Target, a bacterial virulence factor domain-containing protein (possibly a single domain of it): MAEYKILYWKDIPAQIKVFEGRRPISYPLPTIFQEEIDRIAMEQGILDSNKYLEYWHWTERAERNGTAAEVINALVKEFEEKFPNL

Starting nanobody: QVQLVESGGGLVQAGGSLRLSCAASGSIFYILYSGWYRQAPGKQRELVATIFTYTSNGYADSVKGRFTISRDNAKNTVYLQMNSLKPEDTAVYYCRHIALDDDGVGYYWGQGTQVTVSS

A model of the two together, with the target as the first chain:
């Protein structure tokens, strides 16, 4: 059983943080997600740093069965399925 | 700890050029966003130029065609090439980085560098 939270920019995921006992594990998603964030920010004219920052947010912590590695792998697969054209 | 240090400012005659540098010290993983801002006396700080990692650059209308933002990831340094300078470009110039690290998103300002353009 591992706890985790997801870092989003708007609705695009960027990082998974998994809590395994005392020390969290941070896992940046594949760069194609950041490519999409940058594309949307430019397309929508979100060039001011304060406005850009306002879209970054963490989810509440959630729980999932498995080791930290198993949880990360499952989440990455789910994100890739949700964003298949990336 | 990440610190940003601007350099390259100074006094220049109208029509001249300057190149600003913004070097980041400390451990930086991924720079997500860099920008140059400027503030003239009595005015609000305004965006001058923006660079993201994976897309084209953005510029304020007042500097398009004259200023170019660029980044050297190997040196963790962002540059602002300023050509055809005008007295209206006189301001303190600040760089900003937004970076992805272990705690998520960190954001940083430099202390500023003065640019003065004389007639």
């Amino acid at each position: 059983m591992a706890e985790y939270k997801i870092l989003y920019w708007k609705d695009i995921p960027a990082q998974i943080k998994v809590f395994e006992g005392r020390r969290p594990i941070s896992y940046p998603l594949p760069t194609i997600f950041q490519e999409e964030i940058d594309r949307i920010a430019m397309e929508q004219g979100i060039l001011d740093s304060n406005k850009y920052l306002e879209y970054w947010h963490w989810t509440e912590r959630a729980e999932r069965n498995g080791t930290a590695a198993e949880v990360i792998n499952a989440l990455v697969k789910e994100f890739e399925e949700k964003f298949p054209n990336l | 700890q990440v610190q940003l240090v601007e350099s390259g400012g100074g006094l220049v005659q109208a029509g001249g050029s300057l190149r600003l540098s913004c070097a980041a010290s400390g451990s930086i993983f991924y720079i997500l966003y860099s920008g140059w801002y400027r503030q003239a006396p009595g005015k609000q700080r305004e965006l001058v130029a923006t660079i993201f990692t994976y897309t084209s650059n953005g510029y304020a209308d007042s500097v398009k065609g004259r200023f170019t933002i660029s980044r050297d990831n190997a040196k963790n340094t962002v540059y602002l090439q300023m050509n055809s300078l005008k007295p209206e470009d006189t301001a303190v110039y600040y760089c900003r980085h937004i970076a992805l690290d272990d705690d998520g998103v960190g954001y940083y300002w430099g202390q500023g560098t003065q640019v003065t353009v004389s007639s």

The target's site includes helical residues (T31, Q34, E35, D38, A41, M42, S49, N50, Y52, L53), strand residues (L7, A14, Q15, K17, S26, P28, W56, W58) and loop residues (L29, P30, L47). Plausible as they may look, all structures and binding effects here are predictions, not measurements.

Each candidate is compared with the parent sequence, the best design so far. Changed residues are the binder's, and the residues they contact are the target's. Numbering runs sequentially along each chain rather than by an antibody scheme.

Problem: Y33 packs on S49 and Y52 and hydrogen-bonds to the L47 and S49 backbone. T50 also bonds to the L47 backbone, and V105 rests on W56. What does Y33L/T50L/V105Y do?

Solution: It is predicted to weaken binding greatly. No reliable pose emerges, so the cause is unclear, though both leucines remove hydrogen-bonding hydroxyls.

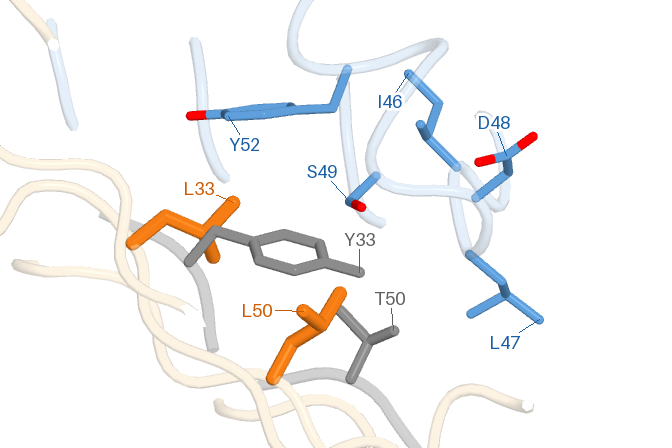
Y33L/T50L near target L47, S49 and Y52, with old side chains gray, new ones orange and target residues blue. Dashes in these pictures mark polar contacts in a single prediction; the text goes by what most predictions agree on, which may be fewer bonds.

Problem: Y33 lies against S49 and Y52, while L100 grazes L7, Q15 and P28. How does Y33W/L100I fare?

Solution: The predicted effect is strongly negative. W33 keeps the packing without the backbone hydrogen bonds, and I100 makes little contact. Binder Y54, T55 and D102 also lose contacts, perhaps because the larger ring disturbs the fit.

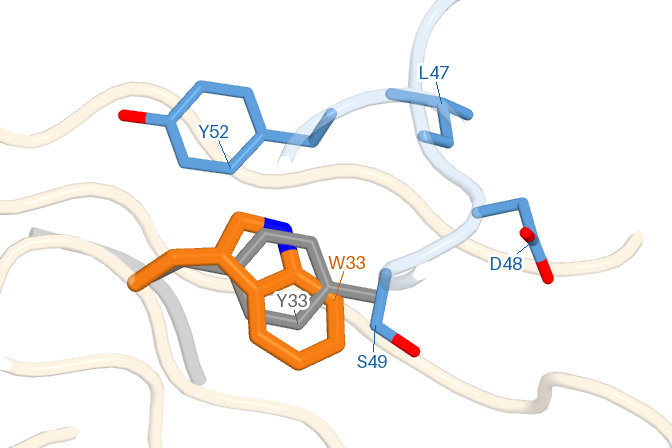
Y33W beside target L47, S49 and Y52.

Problem: L32 packs on Q34 and W56, the T53 backbone bonds to D38, and L100 is peripheral. What follows from L32Q/T53D/L100R?

Solution: Predicted binding diminishes sharply. Q32 and R100 form hydrogen bonds, but the pose shifts and D53 sits near D38. Repulsion between those two acids probably contributes.

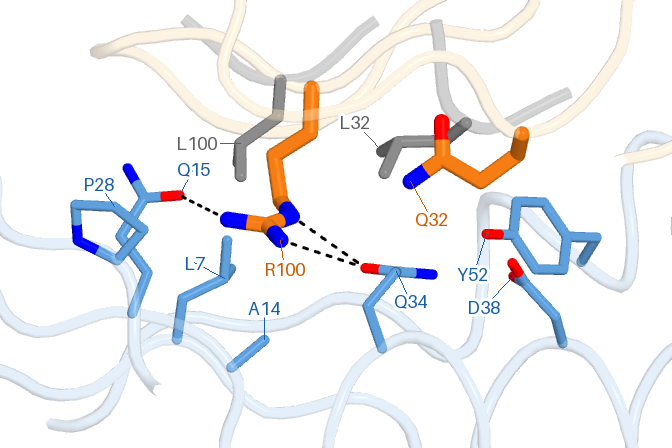
L100R/L32Q near target L7, Q15 and Q34.

Problem: T50 bonds to the L47 backbone, F52 covers D38, A41, M42 and Y52, T55 meets D38 and M42, and S56 brushes M42. What about T50S/F52N/T55I/S56L?

Solution: This candidate is predicted to weaken binding. The pose moves, S50 and I55 lack steady contacts, and N52 reaches only L47. L56 packs on M42, apparently too little to replace the phenylalanine's nonpolar coverage.

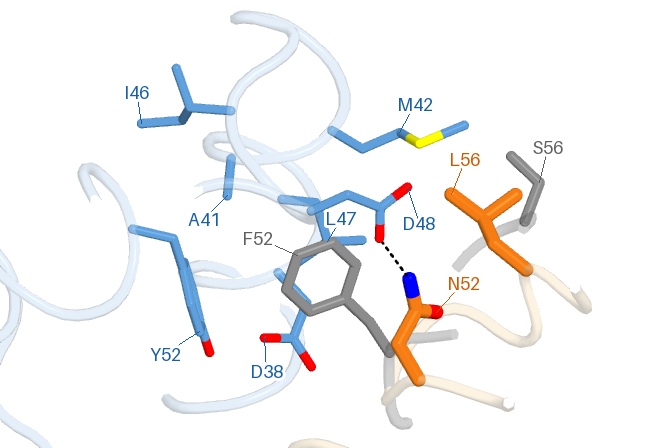
F52N/S56L near target D38, M42 and L47.

Problem: F52 fills the space by A41 and M42, and I98 packs on S49, Y52 and L53. What is expected of F52W/I98T?

Solution: The predicted effect is large and negative. In a shifted pose, W52 lies on L47, D48 and Y52, while T98 only skims L53. Tryptophan may be too bulky here, or threonine too small and polar.

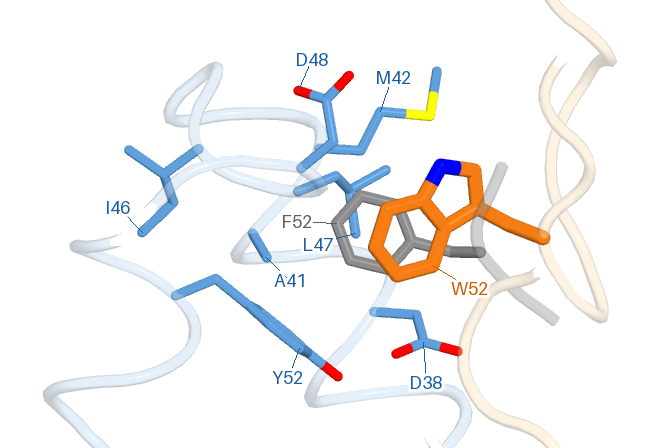
F52W near target M42, L47, D48 and Y52.

Problem: L32 touches Q34 and W56, T53 bonds to D38, and I98 touches S49, Y52 and L53. How does L32A/T53H/I98W compare?

Solution: It is predicted to diminish binding. H53 keeps the backbone bond and adds Q34, but W98 loses Y52 and A32 loses W56. Alanine is probably too short to replace leucine's packing.

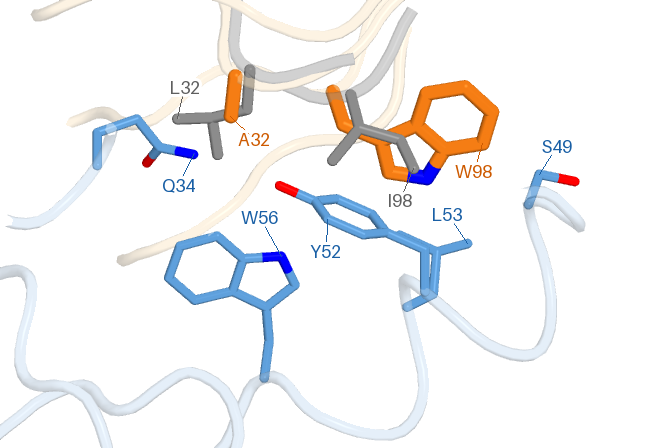
I98W/L32A near target Q34, Y52, L53 and W56.

Problem: T53 bonds to D38, N57 grazes M42, and Y107 packs on L53. What does T53H/N57F/Y107I do?

Solution: Predicted binding is essentially unchanged, and the parent sequence stays. H53 packs on D38 and M42, F57 finds no steady partner, and I107 still meets L53. Position 107 seems not to need a ring.

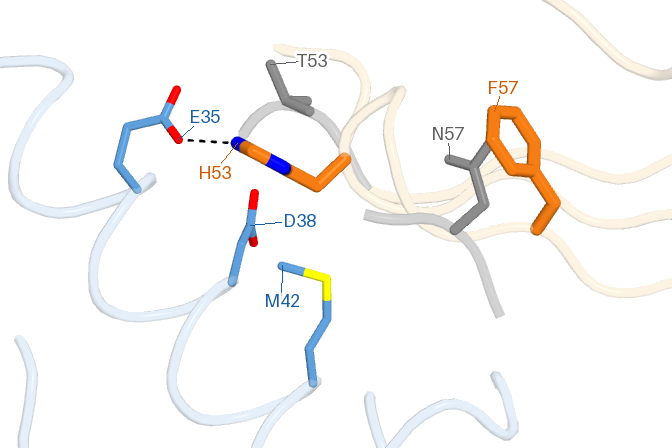
T53H/N57F near target E35, D38 and M42.

Problem: Y54 packs on Q34, E35 and D38 and bonds to D38 through its backbone. L32 contacts Q34 and W56, and Y107 contacts L53. What of L32I/Y54G/Y107I?

Solution: The predicted effect is negative. Both isoleucines keep their partners, but G54 hardly reaches D38. Glycine's flexibility may loosen the loop that presents the backbone bond.

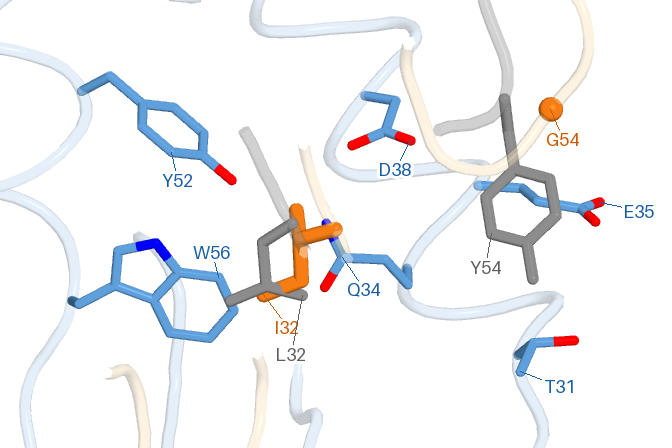
L32I/Y54G near target Q34, D38 and W56.

Problem: L32 sits on Q34 and W56, and Y54 lies along Q34, E35 and D38. How does L32Y/Y54K fare?

Solution: The predicted effect is neutral, so neither change is kept. Y32 retains both partners, hydrogen-bonds to Q34 and adds I37. K54 makes no steady contact despite the nearby acids, so gain and loss may cancel.

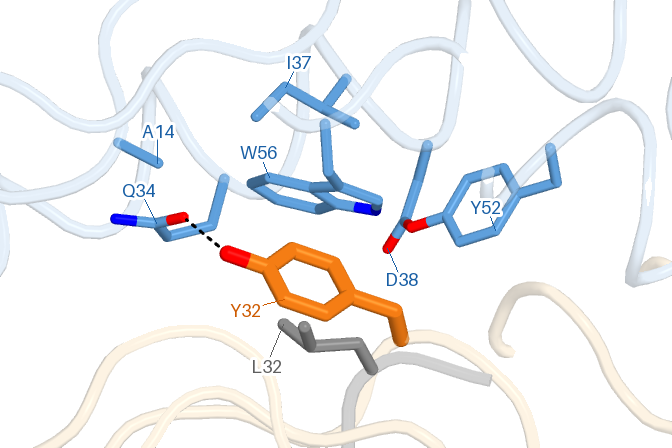
L32Y beside target Q34, I37 and W56.

Problem: L32 meets W56, T50 bonds to L47, and F52 and Y54 both pack on D38. What follows from L32F/T50D/F52D/Y54R?

Solution: Binding is predicted to weaken severely. With no trustworthy pose, one can only suspect that aspartate at 52 suits neither acidic D38 nor nonpolar M42.

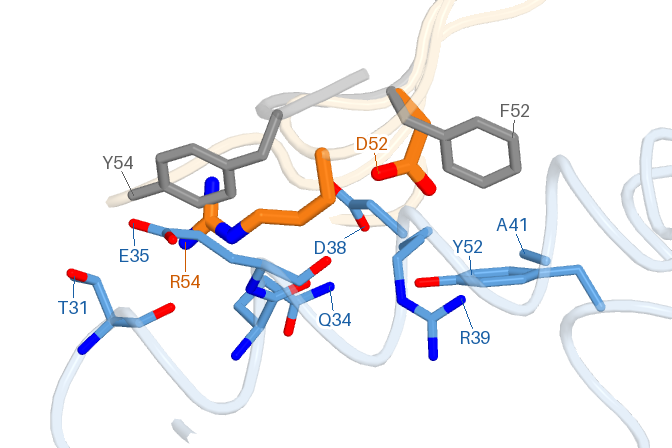
Y54R/F52D laid onto the parent's pose, near target E35, D38 and A41.

Problem: T55 packs on D38 and M42, D103 forms a salt bridge with K17, G104 grazes L7, Q15 and W58, and Y107 rests on L53. What about T55I/D103E/G104R/Y107S?

Solution: These changes are predicted to diminish binding greatly. I55 keeps its contacts, but the other three barely reach the target. The salt bridge disappears although glutamate keeps the charge, suggesting that side-chain length or loop shape matters.

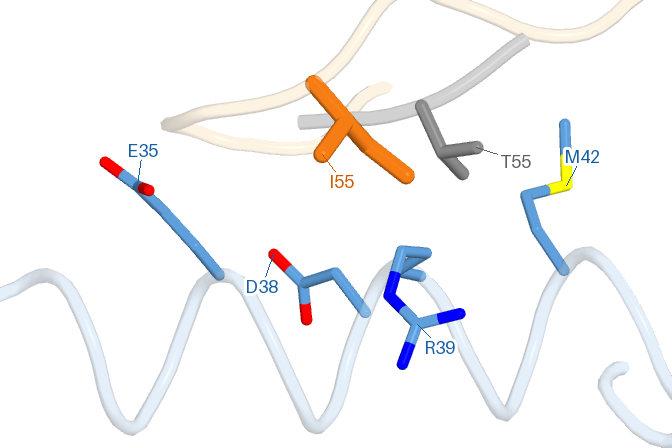
T55I beside target D38 and M42.

Problem: F52 covers A41 and M42, L100 skims L7, Q15 and P28, D103 pairs with K17, and Y107 touches L53. What does F52H/L100E/D103H/Y107Q do?

Solution: The predicted effect is strongly negative, and no dependable pose is found. A more polar ring at 52 and the missing acid at 103 are both possible causes.

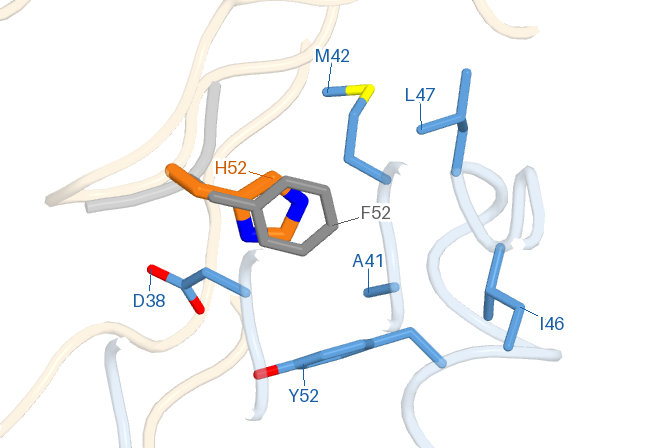
F52H laid onto the parent's pose, near target D38, A41 and M42.

Problem: L100 makes only light contact, and the D102 backbone bonds to K17 and S26. What is expected of L100G/D102P?

Solution: Predicted binding holds about level, and the parent sequence remains. G100 has no steady contact, while P102 keeps both bonds, presumably through the backbone carbonyl that proline retains.

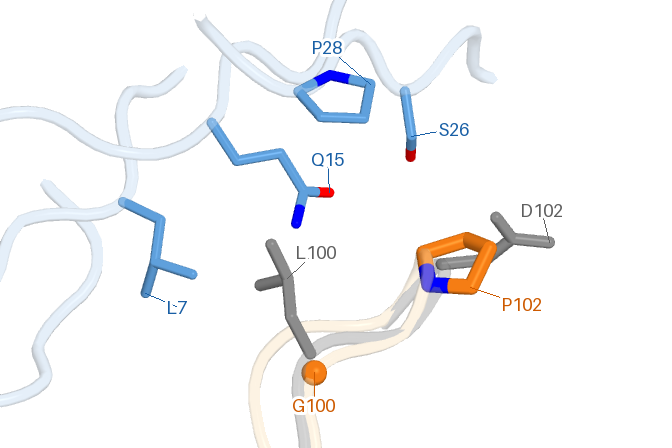
D102P/L100G near target Q15, S26 and P28.

Problem: Y30 has no steady partner, Y33 bonds to the L47 and S49 backbone, T53 bonds to D38, and G58 grazes M42 and L47. How does Y30R/Y33L/T53Y/G58K fare?

Solution: It is predicted to strengthen binding and becomes the parent sequence. R30 bonds to the L29 backbone and packs on T31, Y53 adds T31 and Q34 while keeping D38, and K58 packs on L47. L33 still touches S49 and Y52, and binder F29 gains Q15, S26 and P28. Broader coverage probably outweighs the lost hydrogen bonds, so Y33L need not have caused the first candidate's result.

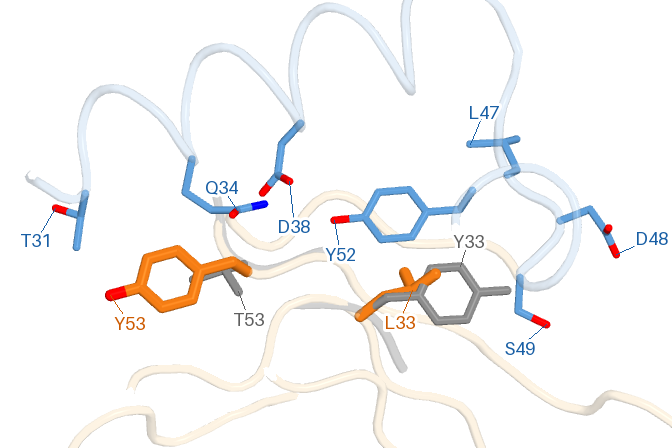
Y33L/T53Y near target T31, Q34, S49 and Y52.

Problem: In the new parent sequence, L32 still packs on Q34 and W56, and G104 brushes L7, Q15 and W58. What about L32M/G104D?

Solution: The predicted effect is negative. M32 adds Y52 and D104 hydrogen-bonds to W58, yet binder R30 loses T31, L33 loses S49, and R96 loses its hydrogen bond to S49. Local gains seem to cost fit elsewhere.

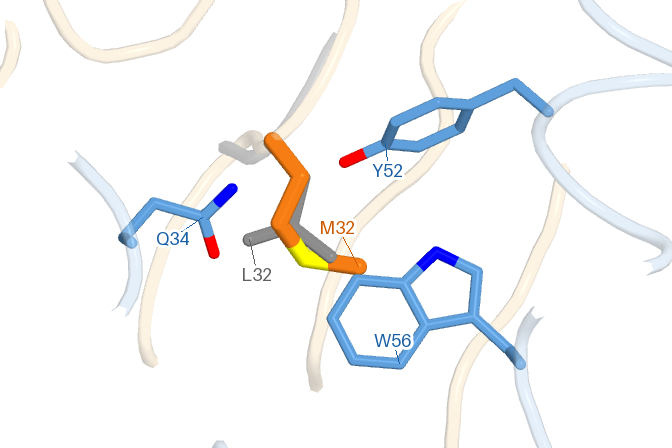
L32M beside target Q34, Y52 and W56.

Problem: L32 contacts Q34 and W56, S56 packs on M42, and G104 lies near W58. What follows from L32I/S56V/G104H?

Solution: Binding is predicted to weaken markedly. I32 trades Q34 for Y52, V56 scarcely touches M42, and H104 has no steady partner. Binder R30 loses L29 and T31. New salt bridges form elsewhere, so the contacts do not fully explain the drop.

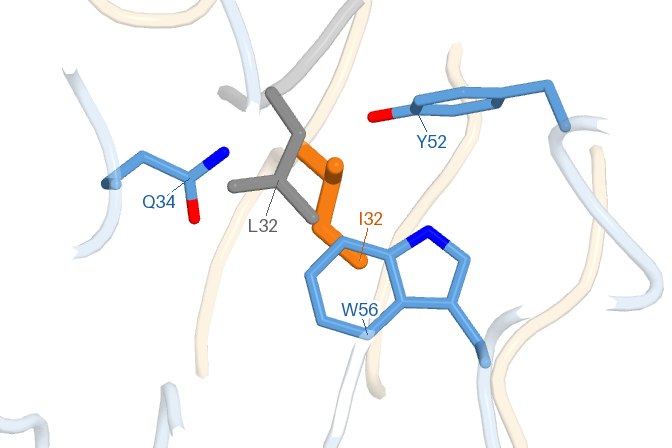
L32I beside target Q34, Y52 and W56.

Problem: F52 packs on D38, A41, M42, L47 and Y52, and I98 on S49, Y52 and L53. What does F52L/I98L do?

Solution: The pair is predicted to boost binding and is carried forward. L52 keeps D38, M42 and L47, and L98 keeps S49 and Y52. Binder L33 gains L47, and Y37 regains a hydrogen bond to S49. The leucines stay nonpolar and may let their neighbors settle better.

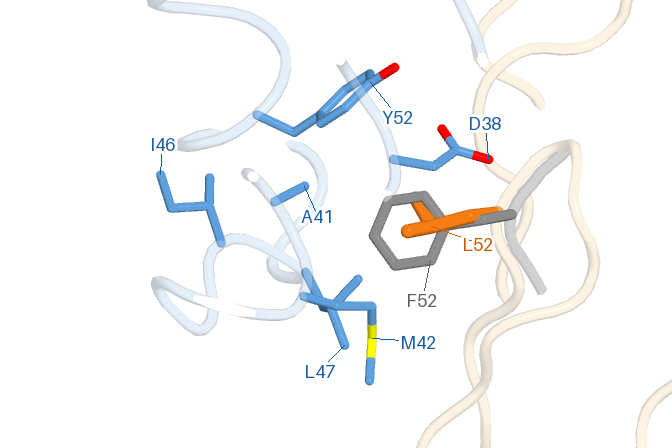
F52L beside target D38, M42 and L47.

Problem: Y54 now bonds to T31 as well as D38 and packs on Q34, E35 and D38. The D101 backbone bonds to Q15, and Y107 just brushes L53. How does Y54A/D101I/Y107Q compare?

Solution: The predicted effect is positive, and all three changes join the parent sequence. A54 and I101 keep the backbone bonds to D38 and Q15, Q107 packs on L53, and binder R30 and L32 gain packing on Q34. Alanine may free room for these neighbors while holding the loop more firmly than glycine.

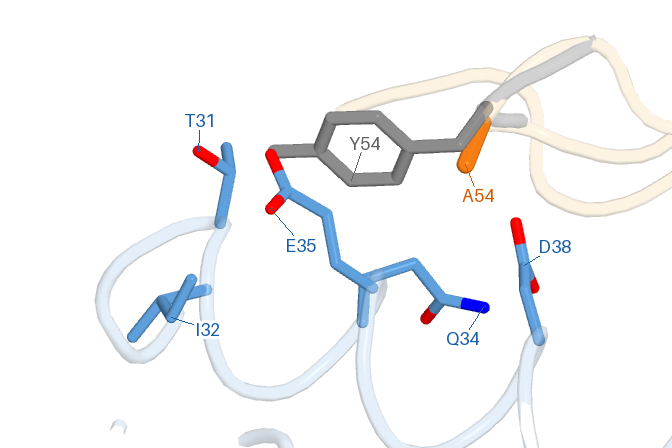
Y54A beside target T31, Q34 and D38.

Problem: Y53 packs on T31 and Q34 and bonds to D38 through its backbone, while D103 pairs with K17. What is expected of Y53G/D103N?

Solution: This candidate is predicted to diminish binding. G53 barely meets D38, and binder A54 loses it too. N103 bonds to K17 and W58 but cannot form a salt bridge. A looser loop, the missing charge or both may be responsible.

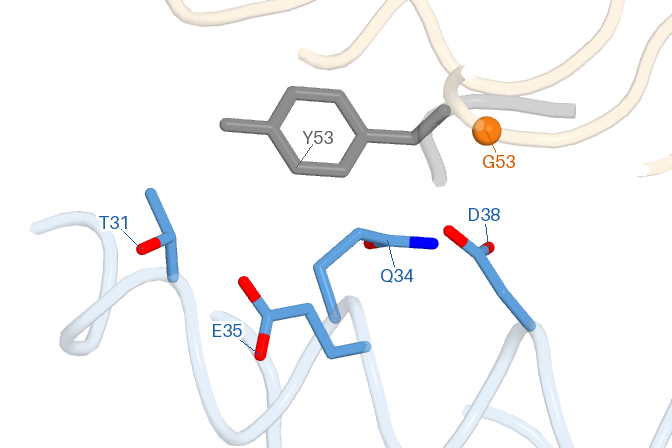
Y53G near target T31, Q34 and D38.

The best design carries Y30R/Y33L/F52L/T53Y/Y54A/G58K/I98L/D101I/Y107Q. It has a confidently modelled interface and is predicted to bind far better than the starting nanobody.

Final sequence: QVQLVESGGGLVQAGGSLRLSCAASGSIFRILLSGWYRQAPGKQRELVATILYATSNKYADSVKGRFTISRDNAKNTVYLQMNSLKPEDTAVYYCRHLALIDDGVGQYWGQGTQVTVSS

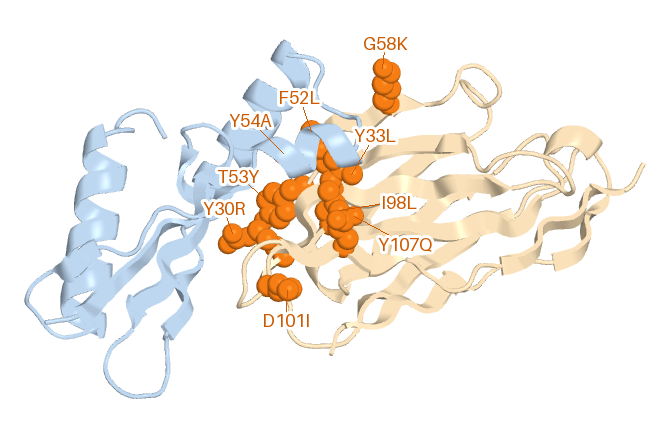
The final complex, with the target pale blue, the binder pale orange and side chains that differ from the start as orange spheres.

Because the changes came in groups, no single one is proven responsible, but the predictions favor a clear pattern. Leucines at binder positions 32, 33, 52 and 98 cover the target's Y52, W56, M42 and L47. Binder R30 and Y53 pack on target T31 and Q34, and the backbone of Y53 and a small A54 holds target D38. Binder Y37 and R96 hydrogen-bond to target S49. Along the target's strands, binder F29 supplies aromatic packing, positions 101 and 102 supply backbone bonds, and aspartates at 102 and 103 pair with target K17.

The predictions disfavor candidates that put an acid beside target D38, a polar or oversized residue at binder position 52, or glycine at 53 or 54. They also disfavor those that replace binder T50, D103 or G104.